Point mutations in a minibinder against the PH domain of Rtt106

The target was the PH domain of the histone chaperone Rtt106 from Saccharomyces cerevisiae: INSFHLQCHRGTKEGTLYFLPDHIIFGFKKPILLFDASDIESITYSSITRLTFNASLVTKDGEKYEFSMIDQTEYAKIDDYVKRK

The starting binder had this sequence: QDLEDLTELQRRIARVAVITFLLGRELEPDPPSELYFEKHNGATFYAKIEEDGDNIKLSIDYTDKKGNKEYWSVEAPSLEEILSYVQ

Predicted starting complex, target first:
């Protein structure tokens, strides 16, 4: 499976973001949050420190999701995924 | 239900469910056999796999954003075979 994953938080929930060719999921704790890649308007970054940053996912229908505490070592993988989409 | 008769929506659900089960097998020491998904638009689905003789059975309980429910299942020798039909 062509994918990568990373640890992060969504609010107080700790979990794993999985970046798949056609989907992004946050899981495996129930419920698994699912995004079709085609429904994503943008992924942008904020709250950048030496160690971590946040990623903000906005859907085409206007919903916004914030994922926090992402290790800086993951930035290049996310950015490559976003630029390929 | 037969794999070749799946609707486009059913194919999309099966694809993401199978990929997620396969990821669980690769990444988790105790891979799940049941998954519960919630889409950003409010739709949800519950996915279960179980062995049925030489086959596995994938069962889906789908609820759309309006609350309408649909239940269906497919059987195949493996998750990989299901994936080949729905990719």
């Amino acid at each position: 499976i062509n994918s990568f994953h990373l640890q992060c938080h969504r609010g107080t929930k700790e979990g794993t973001l999985y970046f798949l060719p056609d989907h992004i999921i946050f899981g495996f704790k129930k419920p698994i949050l699912l995004f079709d890649a085609s429904d994503i308007e943008s992924i942008t970054y904020s709250s950048i420190t030496r160690l971590t940053f946040n990623a903000s996912l906005v859907t085409k229908d206007g919903e916004k999701y914030e994922f926090s505490m992402i290790d800086q070592t993951e930035y290049a993988k996310i950015d490559d995924y976003v630029k390929r989409k | 239900q037969d794999l070749e008769d799946l609707t486009e929506l059913q194919r999309r659900i099966a694809r993401v469910a199978v990929i997620t089960f396969l990821l669980g097998r690769e990444l988790e020491p105790d891979p799940p056999s049941e998954l519960y998904f919630e889409k950003h638009n409010g739709a949800t689905f519950y996915a279960k796999i179980e062995e049925d003789g030489d086959n596995i059975k994938l069962s889906i309980d789908y609820t759309d954003k309006k609350g309408n429910k649909e239940y269906w299942s497919v059987e195949a020798p493996s998750l990989e075979e299901i994936l080949s039909y729905v990719q």

Everything said here about binding is a prediction, since structures and outcomes alike were computed rather than measured.

The first mutant, E38R, was predicted to be neutral. In the binder's first strand, arginine lay against target Pro31 and made backbone hydrogen bonds with target Ile32 and Leu34, just as glutamate had. Such bonds need no particular side chain, which probably explains why reversing the charge mattered so little.

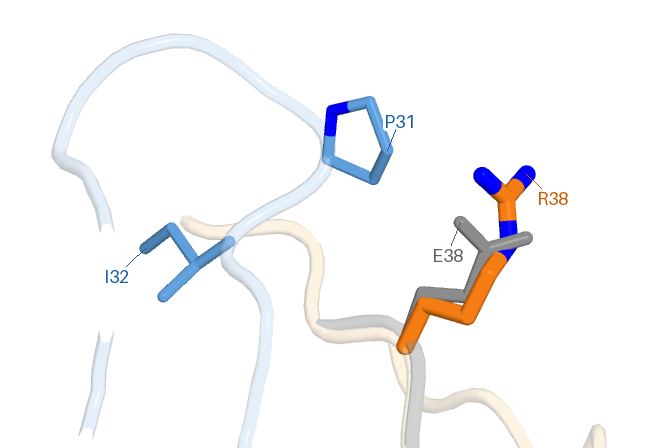
E38R near target Pro31 and Ile32, with the old side chain in gray, the new one in orange and target residues in blue. Throughout, dashed lines are the polar contacts of just the one model drawn; the text follows the consensus of the predictions, so the two can differ.

E38S was neither favored nor disfavored by the calculation. The much shorter serine preserved both the contact with target Pro31 and the backbone pairing, suggesting that side-chain length was also unimportant here.

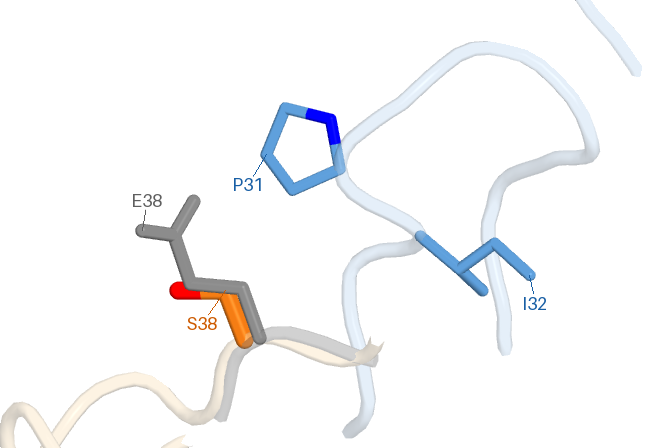
E38S beside target Pro31 and Ile32.

H40W, in the loop after the binder's first strand, was predicted to be strongly deleterious. Histidine had nestled against target Phe35, Asp39, Thr59 and Tyr65, with a hydrogen bond to that aspartate. Tryptophan gave up all of these and touched only target Leu34, while binder Leu23 and Leu35 lost their contacts with target Leu20 and Phe28, respectively. The indole was probably too large for the site.

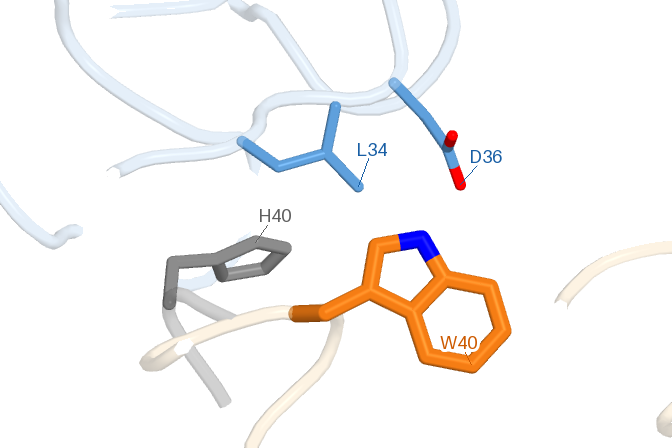
H40W with target Leu34 and Asp36, the old binder superimposed on the new pose.

The double mutant L35I/F37L, in the first strand, was computed to be highly unfavorable. Leu37 met target Ile32 and Leu34 as phenylalanine had, but Ile35 kept only target Ile32 and no longer reached target Phe28. Binder Leu23 also parted from target Leu20, although binder His40 gained a backbone hydrogen bond to target Leu34. Poorer hydrophobic packing was a plausible cause, but neither mutation could be blamed individually.

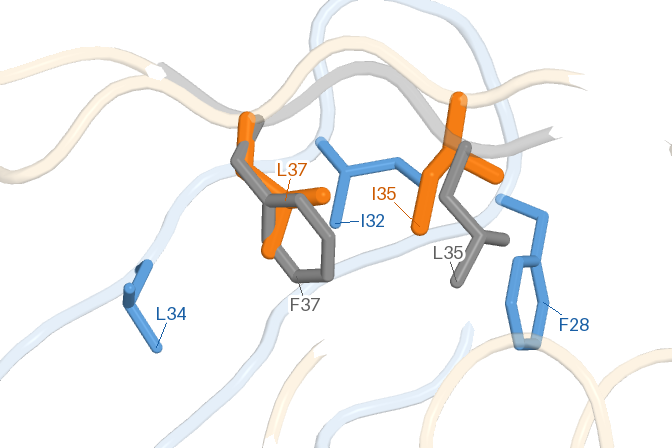
L35I and F37L with target Phe28, Ile32 and Leu34.

L35A was strongly disfavored by the calculation. Where leucine had bridged target Phe28 and Ile32, alanine merely grazed the isoleucine, and binder Phe37 lost its hold on target Leu34. The extra backbone bond from binder His40 reappeared without compensating. Both replacements of Leu35 had forfeited target Phe28, which suggested that this position needed the reach and shape of leucine.

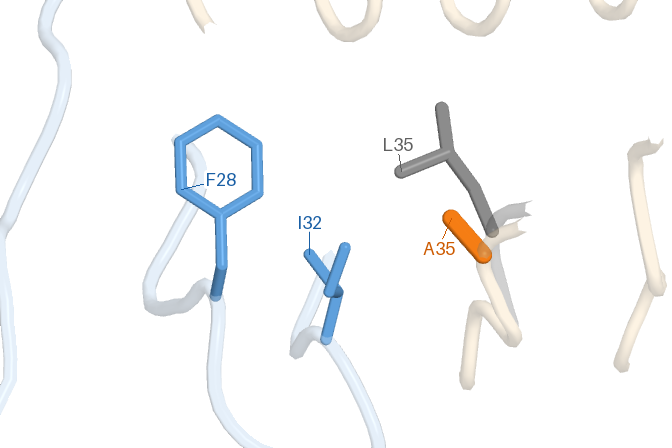
L35A facing target Phe28 and Ile32.

The loop mutation H40P was predicted to be beneficial, and this mutant became the parent sequence. Proline retained the contacts with target Phe35, Thr59 and Tyr65 and added target Glu63, while giving up the hydrogen bond to target Asp39. Its compact ring may have fitted a site that could not accommodate tryptophan, and its restricted backbone may have steadied the loop.

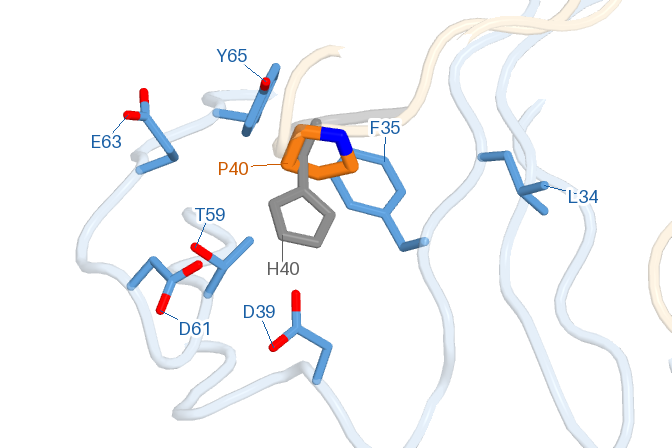
H40P among target Leu34, Phe35, Asp39, Thr59, Glu63 and Tyr65.

G24Q, in the binder's first helix, was computed to be neutral. Glutamine rested on target Phe28, which glycine had hardly reached. However, binder Leu27 lost target His5 and binder Pro32 lost target Phe28, so the gain and losses may have canceled.

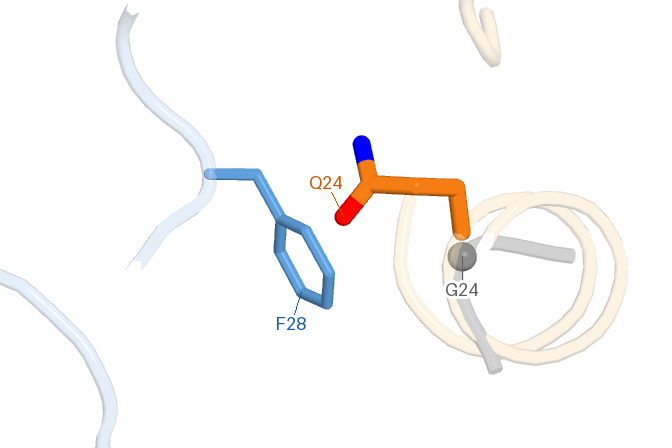
G24Q next to target Phe28.

The calculation disfavored T20V/F37L. In the first helix, threonine had touched target Ile25 and Phe28, whereas the similarly sized but nonpolar valine touched only the phenylalanine. In the strand, Leu37 again kept target Ile32 and Leu34. The cost could have come from the lost contact, the missing hydroxyl or the smaller side chain at position 37.

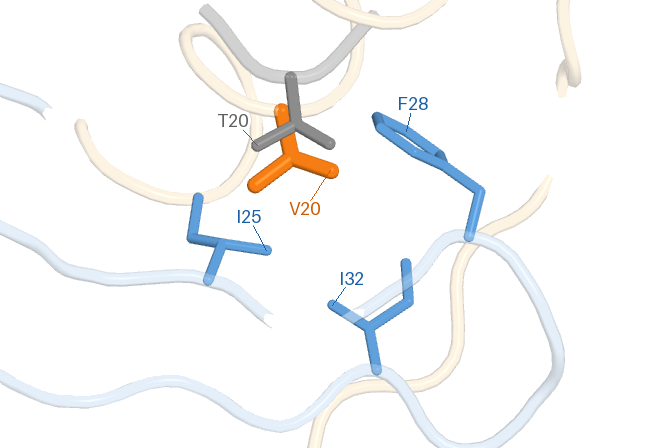
T20V with target Ile25, Phe28 and Ile32.

F45W, in the binder's second strand, was predicted to be deleterious. Both aromatic residues lay against target Leu34, so the larger ring acquired no new partner, and binder Pro32 came away from target Phe28. The added bulk may have shifted the binder slightly, though the local contacts showed no clear cause.

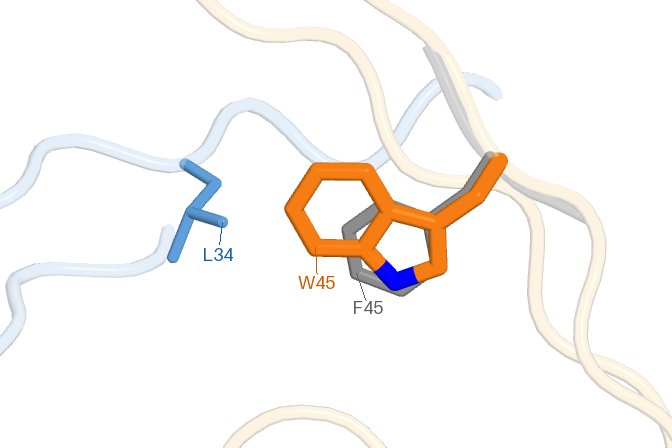
F45W against target Leu34.

E38V was computed to be neutral. The branched, nonpolar valine reproduced glutamate's contact with target Pro31 and its backbone bonds to target Ile32 and Leu34. Binder Thr20 lost target Ile25 at no evident cost.

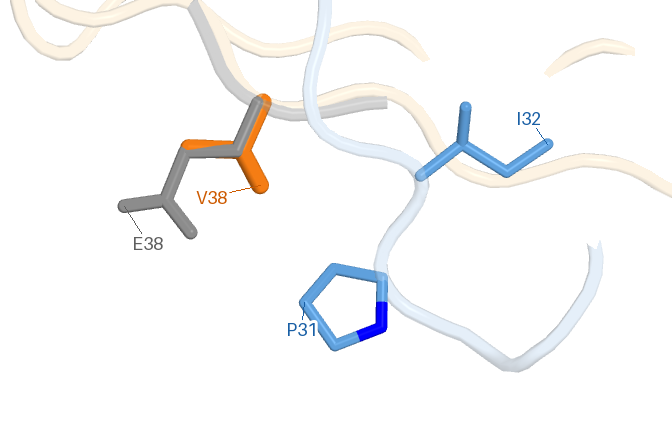
E38V alongside target Pro31 and Ile32.

For E38K, the predicted effect was also neutral, and lysine kept the same contacts. Acidic, basic, small polar and hydrophobic residues had now all served about equally well, consistent with a position that contributed mainly through its backbone.

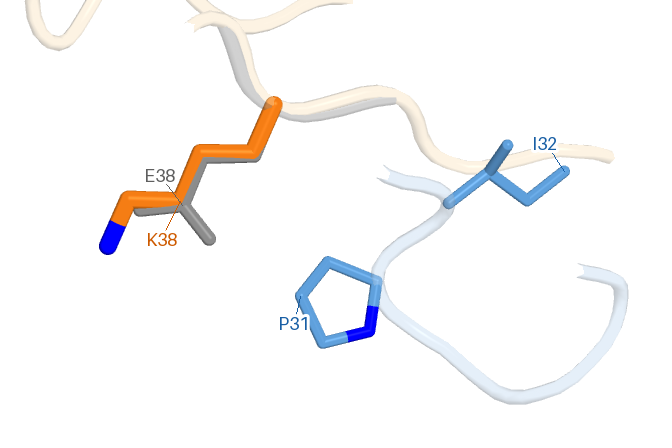
E38K near target Pro31 and Ile32.

I19E/L22I, in the first helix, was favored by the calculation and became the parent sequence. Ile19 had touched target Leu20, whereas Glu19 lay against target Ile1, Pro21 and His23, despite coming close to the like charge of target Asp22. Ile22 reached target Ile1, where leucine had made no lasting contact. Elsewhere, binder Leu23 gained target Phe28, binder Glu26 hydrogen-bonded to the backbone of target Ile1, and binder Lys39 formed a salt bridge with target Asp39. These gains apparently outweighed the loss of target Ile25 by binder Thr20 and of target His5 by binder Leu27, but the credit belonged to the pair of mutations.

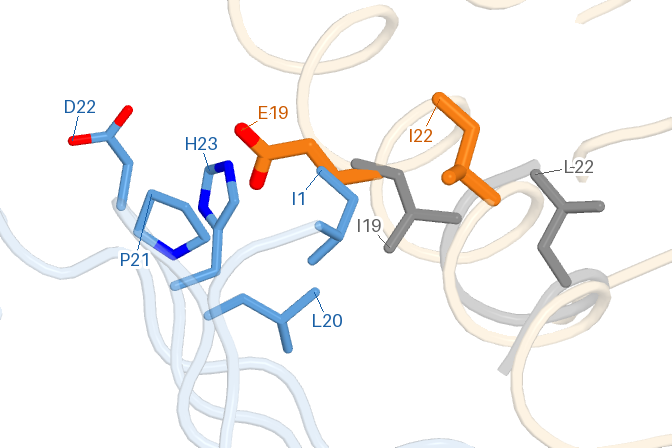
I19E and L22I with target Ile1, Leu20, Pro21, Asp22 and His23.

T20F was computed to be unfavorable. The helix residue exchanged its contact with target Phe28 for target Tyr18 and Ile25. Binder Leu27 regained target His5 and binder Glu19 moved away from target Asp22, but binder Leu23 lost both target Leu20 and Phe28. The large ring seemed to have made its own contacts at the expense of this neighbor.

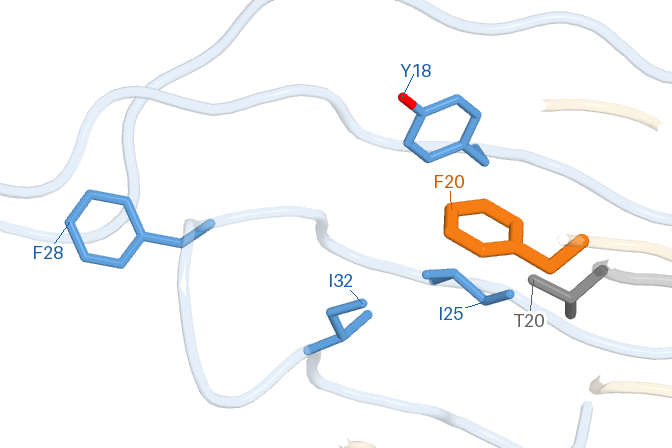
T20F among target Tyr18, Ile25, Phe28 and Ile32.

Y36Q/K39E, in the first strand, was predicted to be deleterious. Gln36 kept target Pro31 and the backbone bond to target Ile32, but lacked tyrosine's contact with target Lys30. Glu39 still touched target Leu34, yet could not form lysine's salt bridges with target Asp36 and Asp39. An acid beside two aspartates was a likely liability, although the loss of the aromatic ring may also have counted.

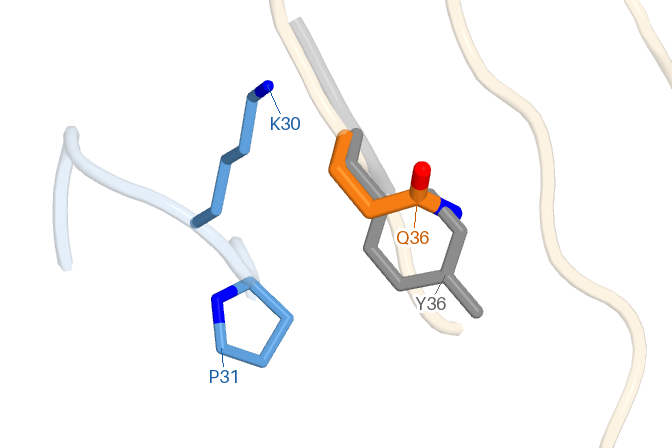
Y36Q beside target Lys30 and Pro31.

L27H, late in the first helix, was computed to be favorable and was carried forward as the parent sequence. Leucine had leaned on target Tyr18, whereas histidine met target His5, a polar ring that may have suited it better. Binder Glu19 settled against target Leu20 and away from target Asp22, possibly easing repulsion, and binder Glu28 gained target Phe28. In exchange, binder Leu23 lost target Phe28 and binder Glu26 lost its hydrogen bond to target Ile1.

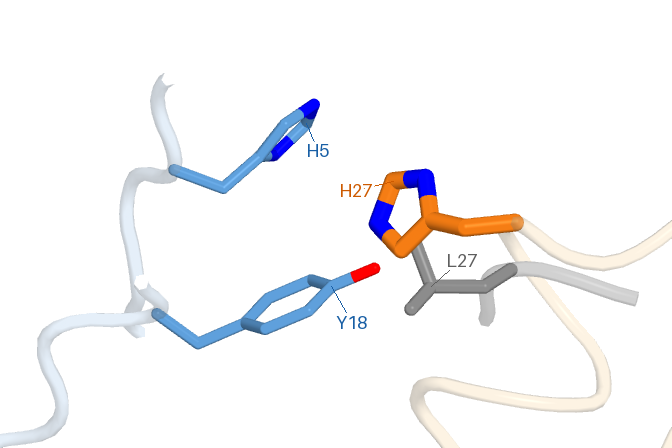
L27H with target His5 and Tyr18.

The calculation strongly disfavored T20F/W72F. Phe20 touched target Tyr18, Ile25 and Ile32, where threonine had touched target Ile25 and Phe28. Binder Glu19, Leu23 and Leu35 lost target Leu20, Tyr18 and Phe28, respectively, again suggesting crowding. Position 72, in the binder's fourth strand, had no persistent contact with the target as either residue.

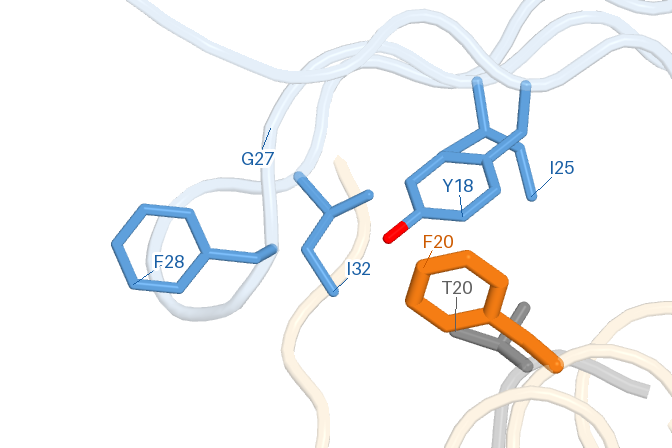
T20F, in the double mutant, with target Tyr18, Ile25, Phe28 and Ile32.

P32I, in the loop before the binder's first strand, was predicted to be deleterious. Isoleucine touched target Phe28 as proline had, but binder Phe37 lost target Leu34. Proline's rigidity may have helped to position the strand that followed.

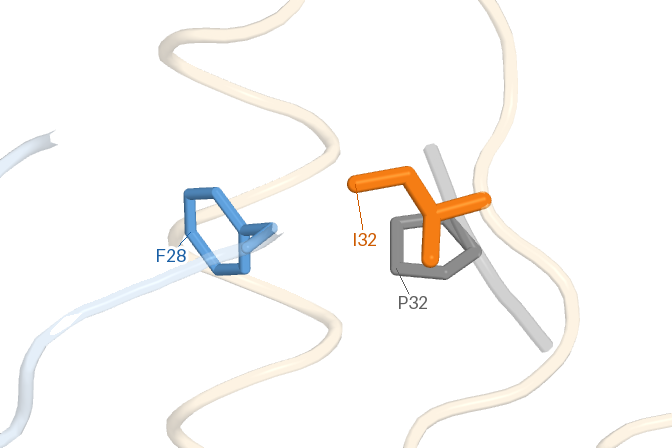
P32I against target Phe28.

T20F alone, now made in the parent sequence containing His27, was computed to be unfavorable. It gained and lost the same contacts as T20F/W72F, which tied those rearrangements to Phe20. Its penalty was smaller, however, so W72F had probably added a cost that the interface contacts did not explain, perhaps within the binder's own fold.

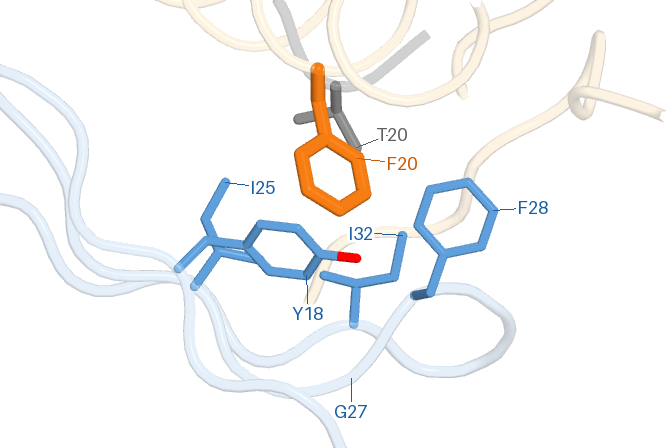
T20F, as a single mutation, with target Tyr18, Ile25, Phe28 and Ile32.

E28F, in the loop after the first helix, was predicted to be neutral. Glutamate and phenylalanine both rested on target Phe28, and pairing two aromatic rings brought no additional partner or evident advantage.

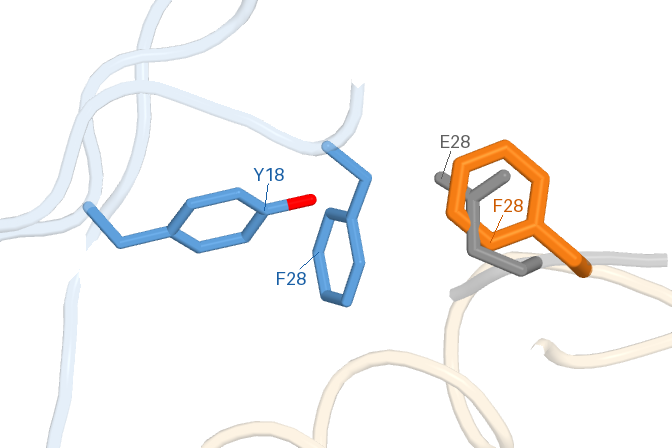
E28F near target Tyr18 and Phe28.

The best design overall carried I19E, L22I, L27H and H40P, and the calculation strongly favored it over the starting binder, with a confidently modeled interface. Its sequence was: QDLEDLTELQRRIARVAVETFILGREHEPDPPSELYFEKPNGATFYAKIEEDGDNIKLSIDYTDKKGNKEYWSVEAPSLEEILSYVQ

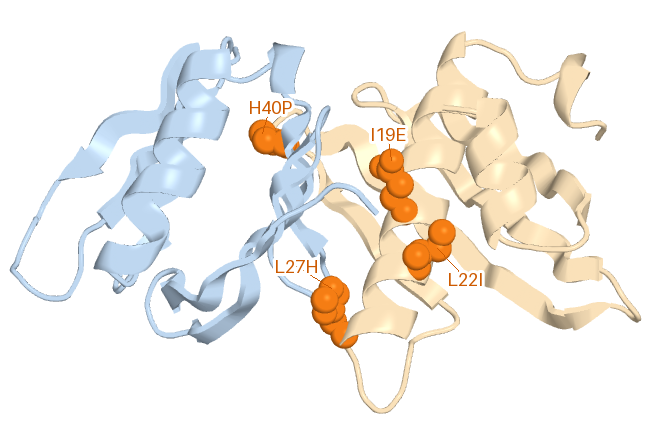
The final complex, with the target in pale blue, the binder in pale orange and the side chains that differ from the start as orange spheres.

Taken together, the predictions favored a binder strand paired through the backbone of positions 36 and 38 with target Ile32 and Leu34, and hydrophobic side chains covering target Phe28, Ile32 and Leu34. Binder Leu35 had the clearest support, and Phe45 was preferred to tryptophan. Phe37, Tyr36 and a positive Lys39 facing target Asp36 were best retained, although each was changed only alongside another residue. Proline was preferred at position 32, and at position 40 against target Phe35, Thr59, Glu63 and Tyr65. Position 38 accepted every side chain tried, and the changes at positions 24 and 28 made little difference.

Along the binder's helix, the predictions favored a small threonine at position 20, histidine at position 27 beside target His5, and the combination of Glu19 and Ile22 near target Leu20 and Ile1, with Leu23 left free to meet target Ile1, Tyr18 and Leu20. They argued against larger aromatic rings at positions 20, 40 and 45, against shortening Leu35, and more tentatively against an acid at position 39 or the replacement of Trp72.